Engineer: The target is an ABM domain-containing protein from an Actinomycetes bacterium: MSEPIVFISHHRVKPGKAEELKPLIAEIWSAMKTEKPRTLMNLAYVNEEGTEVAFMHAFADIEAMQLHWQGADERAQQAYEYIEPIRFEIYGAAGEQIVGGMRAEAAGGGATLTLWSEFVGGFLRLAPG

The starting binder is a nanobody, numbered sequentially along its chain: QVQLQESGGGLVQAGGSLRLSCAASGGTSTIYAMAWFRQAPGKAREFAAGITMLLGRTDYEDSVKGRFTISRDNAKNTMYLQMNSLKPEDTAVYYCAAATITKYFRLRDLGGYDYWGKGTQVTVSS

Computed backbone of the complex, before any changes:
């Protein structure tokens, strides 16, 4: 079994934008359920204070992750009116193109990128047994 | 080996518009950011506008904000700079730059770009 790839990002919500952000994200994430059939996890959560949003994605392999990144620039342009990136985290072997691209994205906006490249163990389960 | 070719420069009256293009070829899947720098006579080469290739994040030097728009077409490996409301102080050679190394990269920093075009002259008459 290939090791899964997980991408987690954290964004600051711009002042006064939290209530507009939530329905926008719900709409974008809902559309991706059909458009990105190989994305295993595509979740968004807002923190208790409404000041940060976290996005979480999981993929079985690099190809699935690459397919998810198609159209990401358009989705990011919609979202960046409401949020600013803080931290990006990549778990697993995402490949040189995505890692290099995300380093440039982090550097361009004052955000950080952390690579968690050594798999220690675990599993993904789509439904409880 | 990445190669960059600028086009679209020329002579224009103040208040006019130009659109610069930068076509990239060779190894383009390793380009992580692109930018326009400009060099006026007797001055240092300065950042004008930059764009990240994966998510399209843009940044602009303060004096061009609202007048210049950077964009890209990844299918054609081409970056554009739409320059509106041009002023005589925008007169410069405009250079396309690409970054393929990102470890210490900063979008505005000239030293972060490892490939450069030959430049295209923009002259804005008063």
């Amino acid at each position: 079994m290939s090791e899964p790839i997980v991408f987690i990002s954290h964004h600051r919500v711009k002042p006064g934008k939290a209530e507009e952000l939530k329905p926008l994200i719900a709409e974008i994430w809902s559309a991706m359920k059909t458009e990105k059939p190989r994305t295993l996890m595509n979740l968004a959560y807002v923190n208790e204070e409404g000041t940060e949003v976290a996005f979480m994605h999981a993929f079985a392999d690099i190809e699935a992750m690459q397919l998810h990144w198609q159209g990401a620039d358009e989705r990011a342009q919609q979202a960046y009116e409401y949020i600013e990136p803080i931290r990006f985290e990549i778990y697993g072997a995402a490949g040189e193109q995505i890692v290099g691209g995300m380093r440039a994205e982090a550097a361009g906006g004052g955000a950080t990128l952390t690579l968690w490249s050594e798999f220690v163990g675990g599993f993904l389960r789509l439904a409880p047994g | 080996q990445v190669q960059l070719q600028e086009s679209g420069g020329g002579l224009v009256q103040a208040g006019g518009s130009l659109r610069l293009s930068c076509a990239a070829s060779g190894g383009t899947s390793t380009i992580y950011a692109m930018a326009w720098f400009r060099q006026a006579p007797g001055k240092a080469r300065e950042f004008a506008a930059g764009i990240t290739m994966l998510l399209g994040r843009t940044d602009y030097e303060d004096s061009v904000k609202g007048r210049f728009t950077i964009s890209r077409d990844n299918a054609k490996n081409t970056m554009y700079l739409q320059m509106n409301s041009l002023k005589p102080e925008d007169t410069a050679v405009y250079y396309c730059a690409a970054a393929t190394i990102t470890k210490y990269f900063r979008l505005r920093d000239l030293g972060g770009y490892d490939y450069w075009g030959k430049g295209t002259q923009v002259t804005v008459s008063s």

Where does it sit?

Analyst: Against the target's helices. The binder's CDR2 sets L54 and L55 against target M102 and hydrogen-bonds to Q77 and E105. CDR1 and CDR3 cover a target stretch rich in glycine and alanine, and framework R72 forms a salt bridge with target D73. All structures and binding effects here are computed, with no experimental test.

Engineer: The starting design is our reference. Binder S29 grazes target Q97, while Y32 rests on Q97, G100 and G101 and hydrogen-bonds to the E96 backbone. Is S29T/Y32V predicted to be a stronger binder?

Analyst: No, it is predicted to be weaker. T29 gains a backbone hydrogen bond to Q97. V32 touches both glycines and target A104 but loses E96 and Q97, and binder T102 leaves A104. Valine may lack the ring's reach, though the mutations aren't separated.

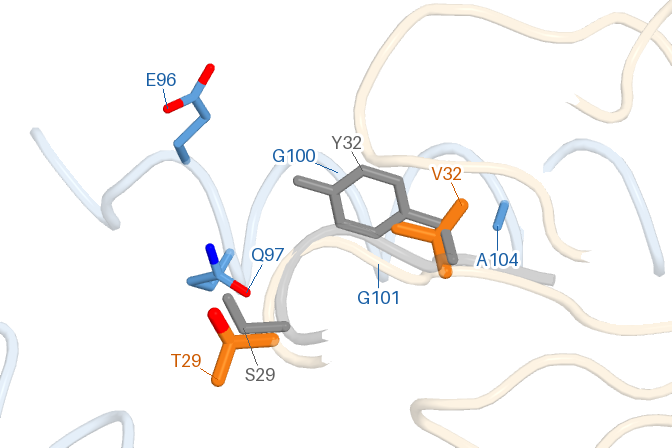
S29T/Y32V near target E96, Q97, G100 and G101, with old side chains gray, new ones orange and target residues blue. Dashes in these pictures mark polar contacts in a single prediction; the discussion ignores those that don't recur across predictions.

Engineer: Binder L54 nestles against target W69, G101, M102 and E105, and L107 touches G108. Does L54D/L107Y lose or gain predicted affinity?

Analyst: It loses a great deal of predicted affinity, and no reliable binding pose emerges. Aspartate probably suits neither the nonpolar neighbours nor acidic E105, but the tyrosine could contribute too.

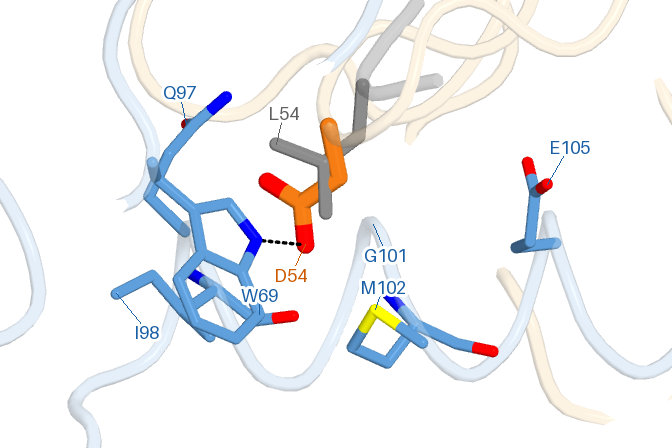
L54D beside target W69, G101, M102 and E105.

Engineer: Binder R57 lies against target G109, and F105 against A104. Does R57N/F105L favour binding in the model or disfavour it?

Analyst: It favours modelled binding and becomes the reference. N57 contacts target Y80 and hydrogen-bonds to Y80 and E105. L105 keeps A104, which binder T52 now touches too. The short amide's new bonds are a plausible cause, although neither mutation is isolated.

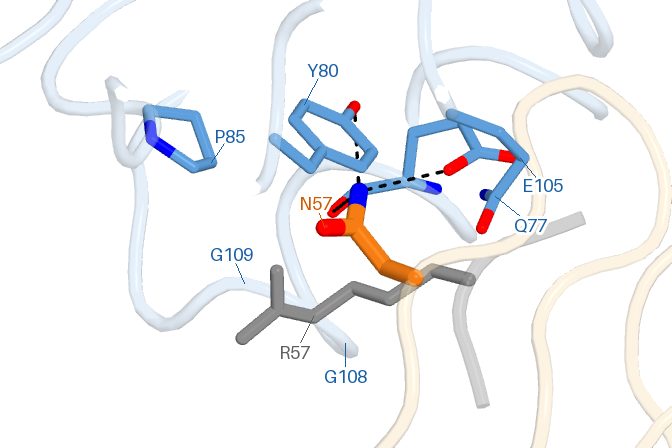
R57N among target Y80, E105, G108 and G109.

Engineer: N57R/T100D replaces that asparagine and changes binder T100, a CDR3 residue without a steady target contact. Would it make predicted binding worse or better?

Analyst: Far worse, with no dependable placement predicted. Giving up N57's bonds may hurt, as may a new charge within CDR3.

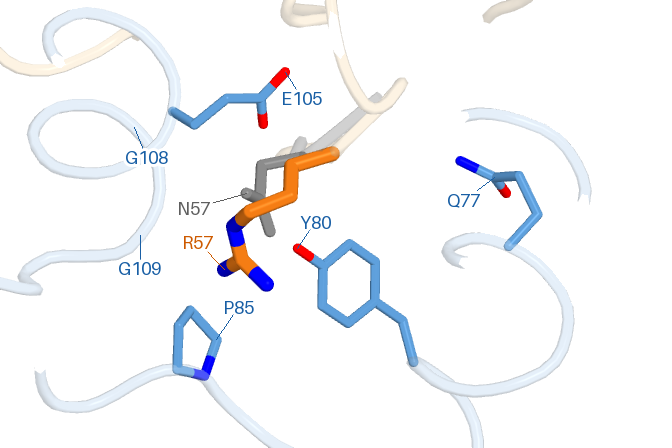
N57R near target Q77, Y80 and E105.

Engineer: T100P changes only that loop position. Which better describes its prediction: a stronger binder than the reference, or a weaker one?

Analyst: A much weaker one in the prediction, with no convincing pose. Contacts don't explain this; proline may distort the backbone that positions the rest of CDR3.

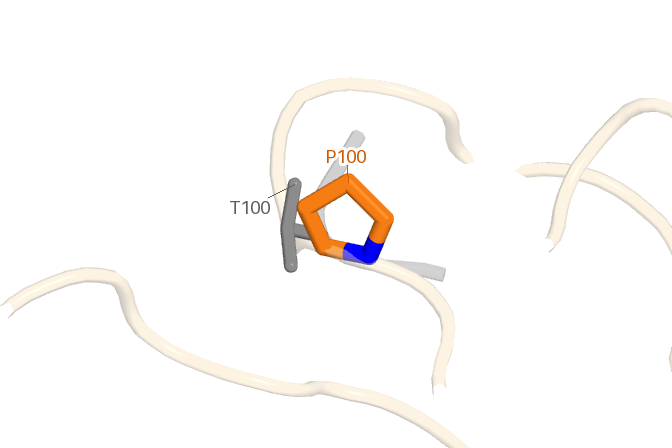
T100P, with no target residue close enough to be drawn.

Engineer: Binder L55 touches target A72, A76, M102 and E105, and its backbone hydrogen-bonds to Q77 and E105. What is the net computed effect of L55P?

Analyst: A large net loss in computed binding, and the pose becomes uncertain. Proline has no backbone NH to donate and less reach than leucine, so it probably disrupts both bonding and packing.

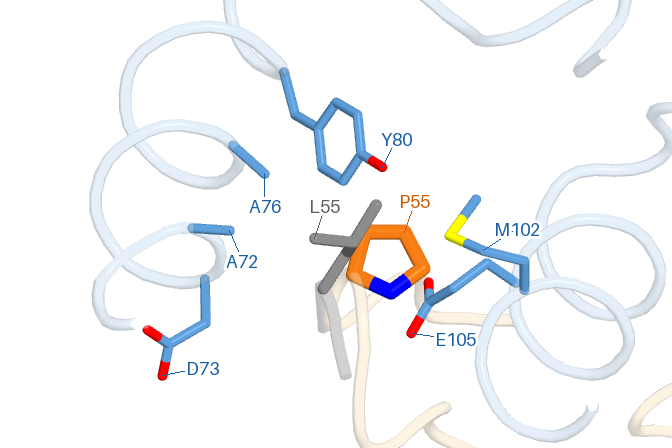
L55P laid onto the earlier design's pose, beside target A72, A76, M102 and E105.

Engineer: Binder L107 rests on target G108. Is L107N expected to be a stronger binder?

Analyst: No, it is expected to be far weaker. N107 only brushes target A107 and G108, and binder T102 loses A104. A small polar amide seems a poor cover for this alanine and glycine surface.

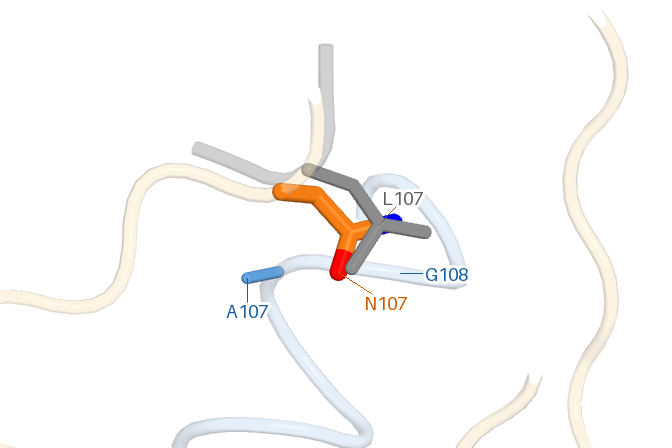
L107N next to target A107 and G108.

Engineer: Binder N57 bonds to target Y80 and E105, and L105 touches A104. Does N57H/L105W lose or gain modelled affinity?

Analyst: It loses modelled affinity. H57 lies against target G108 and G109 without those hydrogen bonds, while W105 reaches A107 as well as A104. The added packing may not repay the lost polar contacts.

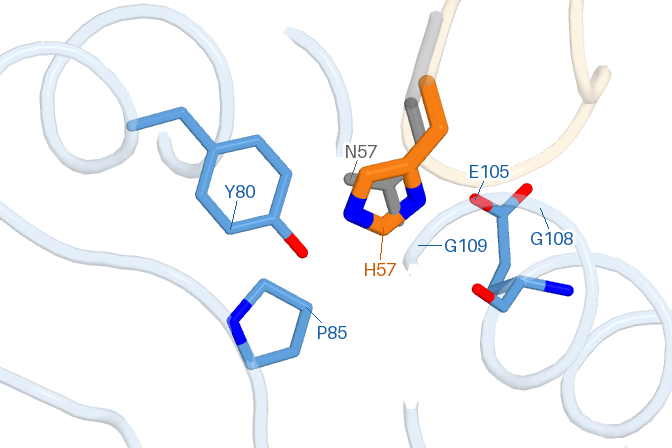
N57H with target Y80, E105, G108 and G109.

Engineer: L105M alone replaces the binder leucine on target A104. Does it favour or disfavour predicted binding?

Analyst: The prediction strongly disfavours it and gives no trustworthy pose. The contacts don't explain such a cost for a conservative mutation, but hydrophobicity alone appears insufficient here.

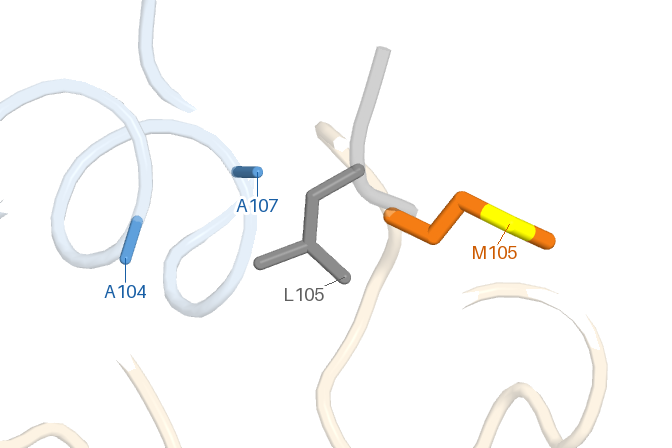
L105M beside target A104 and A107.

Engineer: Binder G56 hydrogen-bonds to target Q77 through its backbone. Would G56Y make modelled binding worse or better?

Analyst: Worse, in the model. Y56 keeps that bond and leans on target D73, but binder R72 loses its salt bridge to D73. A neutral ring may be a poor substitute for a charged partner.

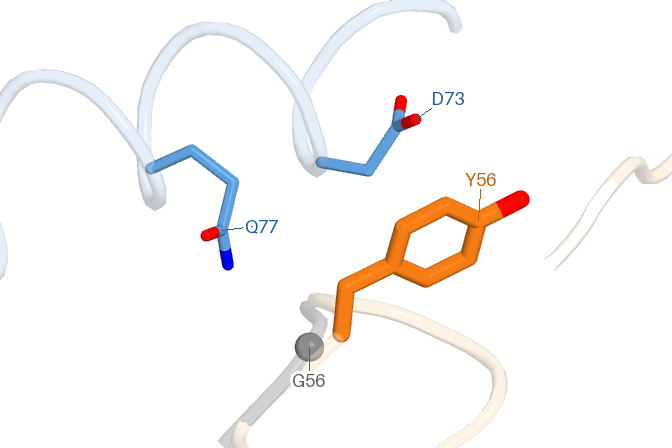
G56Y near target D73 and Q77.

Engineer: Binder Y32 covers target Q97, G100 and G101, and L105 still meets A104. Is Y32K/L105V better described as a stronger or a weaker predicted binder?

Analyst: A far weaker predicted binder, without a settled pose. Lysine lacks a flat face to lay over the glycines, and valine is shorter than leucine. Either could be responsible.

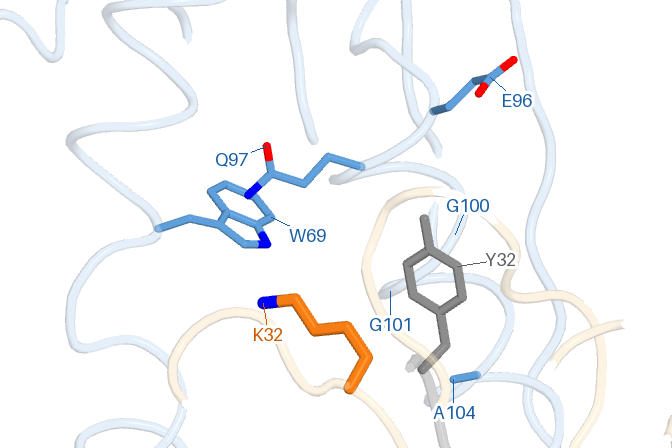
Y32K facing target Q97, G100 and G101.

Engineer: The reference still carries just R57N/F105L. Its L55 touches target A72, A76, M102 and E105, and G56 bonds to Q77. What is the net predicted effect of L55F/G56R?

Analyst: A net gain in predicted binding, making this design the reference. F55 keeps leucine's contacts and adds target Y80. R56 lies along D73 and Q77 and forms a salt bridge with D73. Both positions retain their backbone hydrogen bonds, though binder T52 loses A104. Aromatic packing and charge pairing may both help.

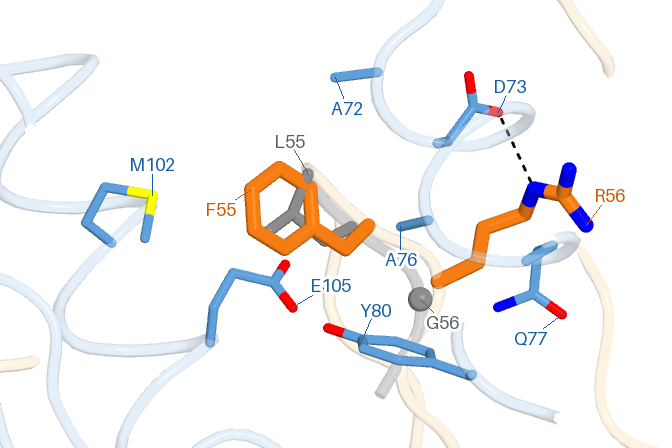
L55F/G56R among target A72, D73, A76, Q77, Y80 and M102.

Engineer: Binder L54 sits against target W69, G101, M102 and E105, with backbone bonds to D73 and E105, while R56 pairs with D73. Is L54F/R56L predicted to bind more strongly?

Analyst: No, it is predicted to bind much more weakly, and its placement is unresolved. Leucine cannot make the salt bridge, and phenylalanine may crowd the space beside W69. Their shares are unknown.

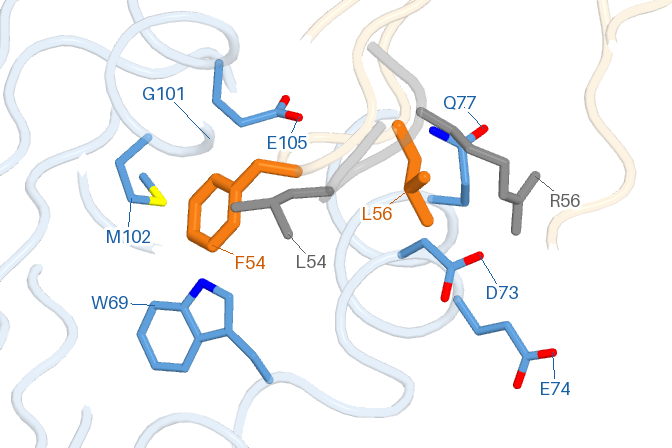
L54F/R56L laid onto the earlier design's pose, near target W69, D73, Q77 and M102.

Engineer: L54K/L105V changes that same binder leucine beside target W69, plus the one on A104. Does it lose or gain computed affinity?

Analyst: Computed affinity falls sharply, with no credible pose. Burying lysine's charge could be costly. However, every replacement of L54 so far comes with another mutation, as does L105V, so neither can be singled out.

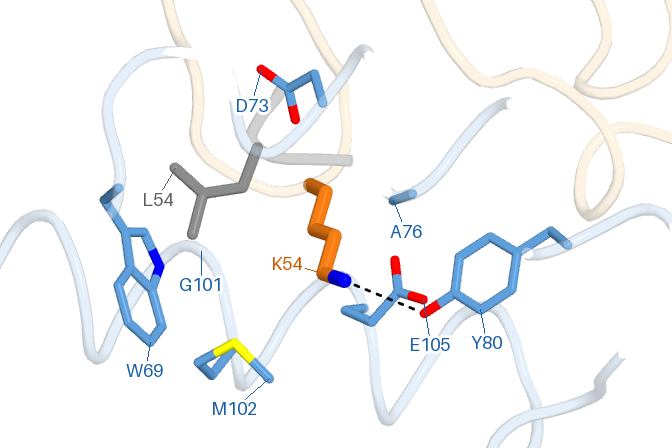
L54K amid target W69, G101, M102 and E105.

Engineer: Y32S alone removes the binder's ring over target Q97, G100 and G101. Does it favour or disfavour modelled binding?

Analyst: It heavily disfavours modelled binding. S32 merely skims G100, G101 and A104, and binder T102 loses its hydrogen bond to the G100 backbone. Binder F55 gains target F88, and binder I101 gains E96 and Q97, but these apparently cannot replace the ring's broad coverage.

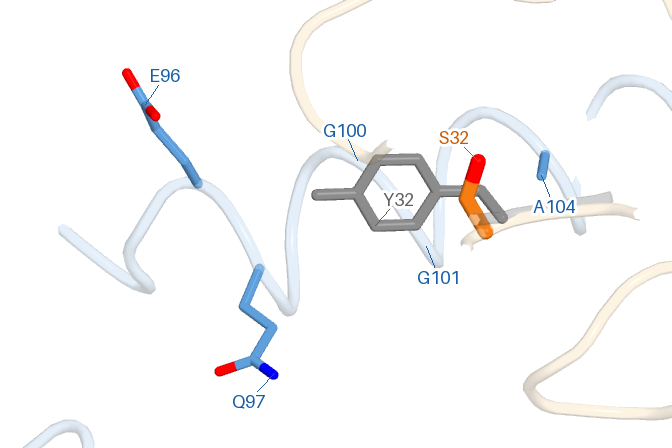
Y32S beside target Q97, G100, G101 and A104.

Engineer: Binder F55 spans target A72, A76, Y80, M102 and E105. Would F55I make expected binding worse or better?

Analyst: Expected binding is far worse. I55 retains only A76 and E105, including the backbone bond to E105. Binder R56 also stops packing against Q77, and N57 against Y80. Since leucine is accommodated here, isoleucine's branching near the backbone may be the difficulty.

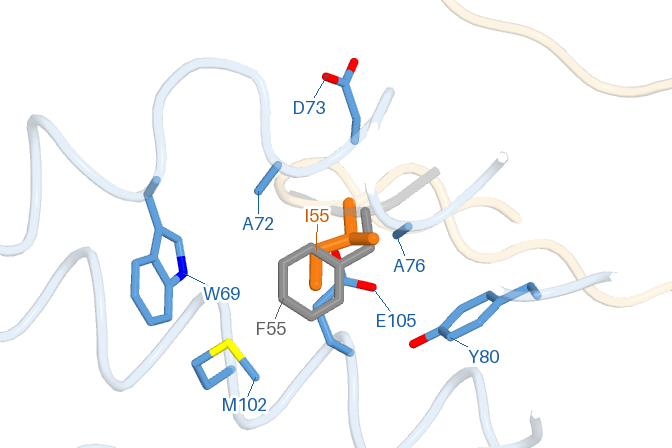
F55I with target A72, A76, Y80, M102 and E105.

Engineer: Binder L107 contacts target G108. Which describes L107F in the prediction: stronger than the reference, or weaker?

Analyst: A stronger predicted binder, so it becomes the reference. F107 covers target A107 as well as G108, and binder K103 gains contact with target R103. A broad nonpolar ring probably fits well where the target's side chains are so small.

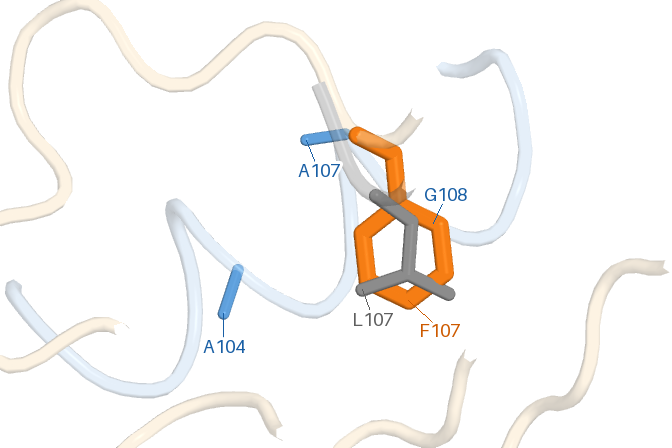
L107F near target A104, A107 and G108.

Engineer: Which design is best overall?

Analyst: That one, carrying L55F/G56R/R57N/F105L/L107F. It is predicted to bind far better than the start, with a confidently modelled interface: QVQLQESGGGLVQAGGSLRLSCAASGGTSTIYAMAWFRQAPGKAREFAAGITMLFRNTDYEDSVKGRFTISRDNAKNTMYLQMNSLKPEDTAVYYCAAATITKYLRFRDLGGYDYWGKGTQVTVSS

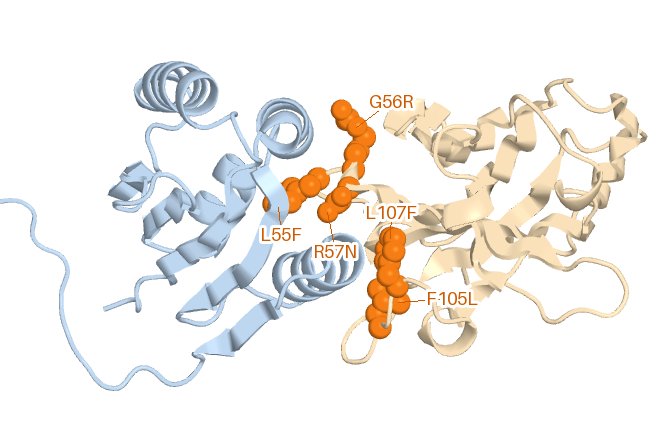
The whole final complex, with the target pale blue, the binder pale orange and side chains that differ from the start as orange spheres.

Engineer: What does this target want from a binder?

Analyst: The predictions favour a CDR2 that combines nonpolar packing with hydrogen bonds to target Q77 and E105, made by its backbone and, for E105, by T52. That means binder leucine at 54 against target W69 and M102, phenylalanine at 55 reaching Y80, and arginine at 56 pairing with D73. Asparagine at 57 also touches Y80, although its earlier hydrogen bonds are absent from the final model.

Over the target's glycines and alanines, they favour broad rings, with tyrosine at binder 32 and phenylalanine at 107. Binder L105 covers target A104 and A107, while T102 bonds to the G100 backbone.

They disfavour small polar residues at binder 32 or 107, proline at 55 or 100, isoleucine at 55, tyrosine at 56 and methionine at 105. Charge or extra bulk at 54 also looks worth avoiding, though that rests only on paired mutations.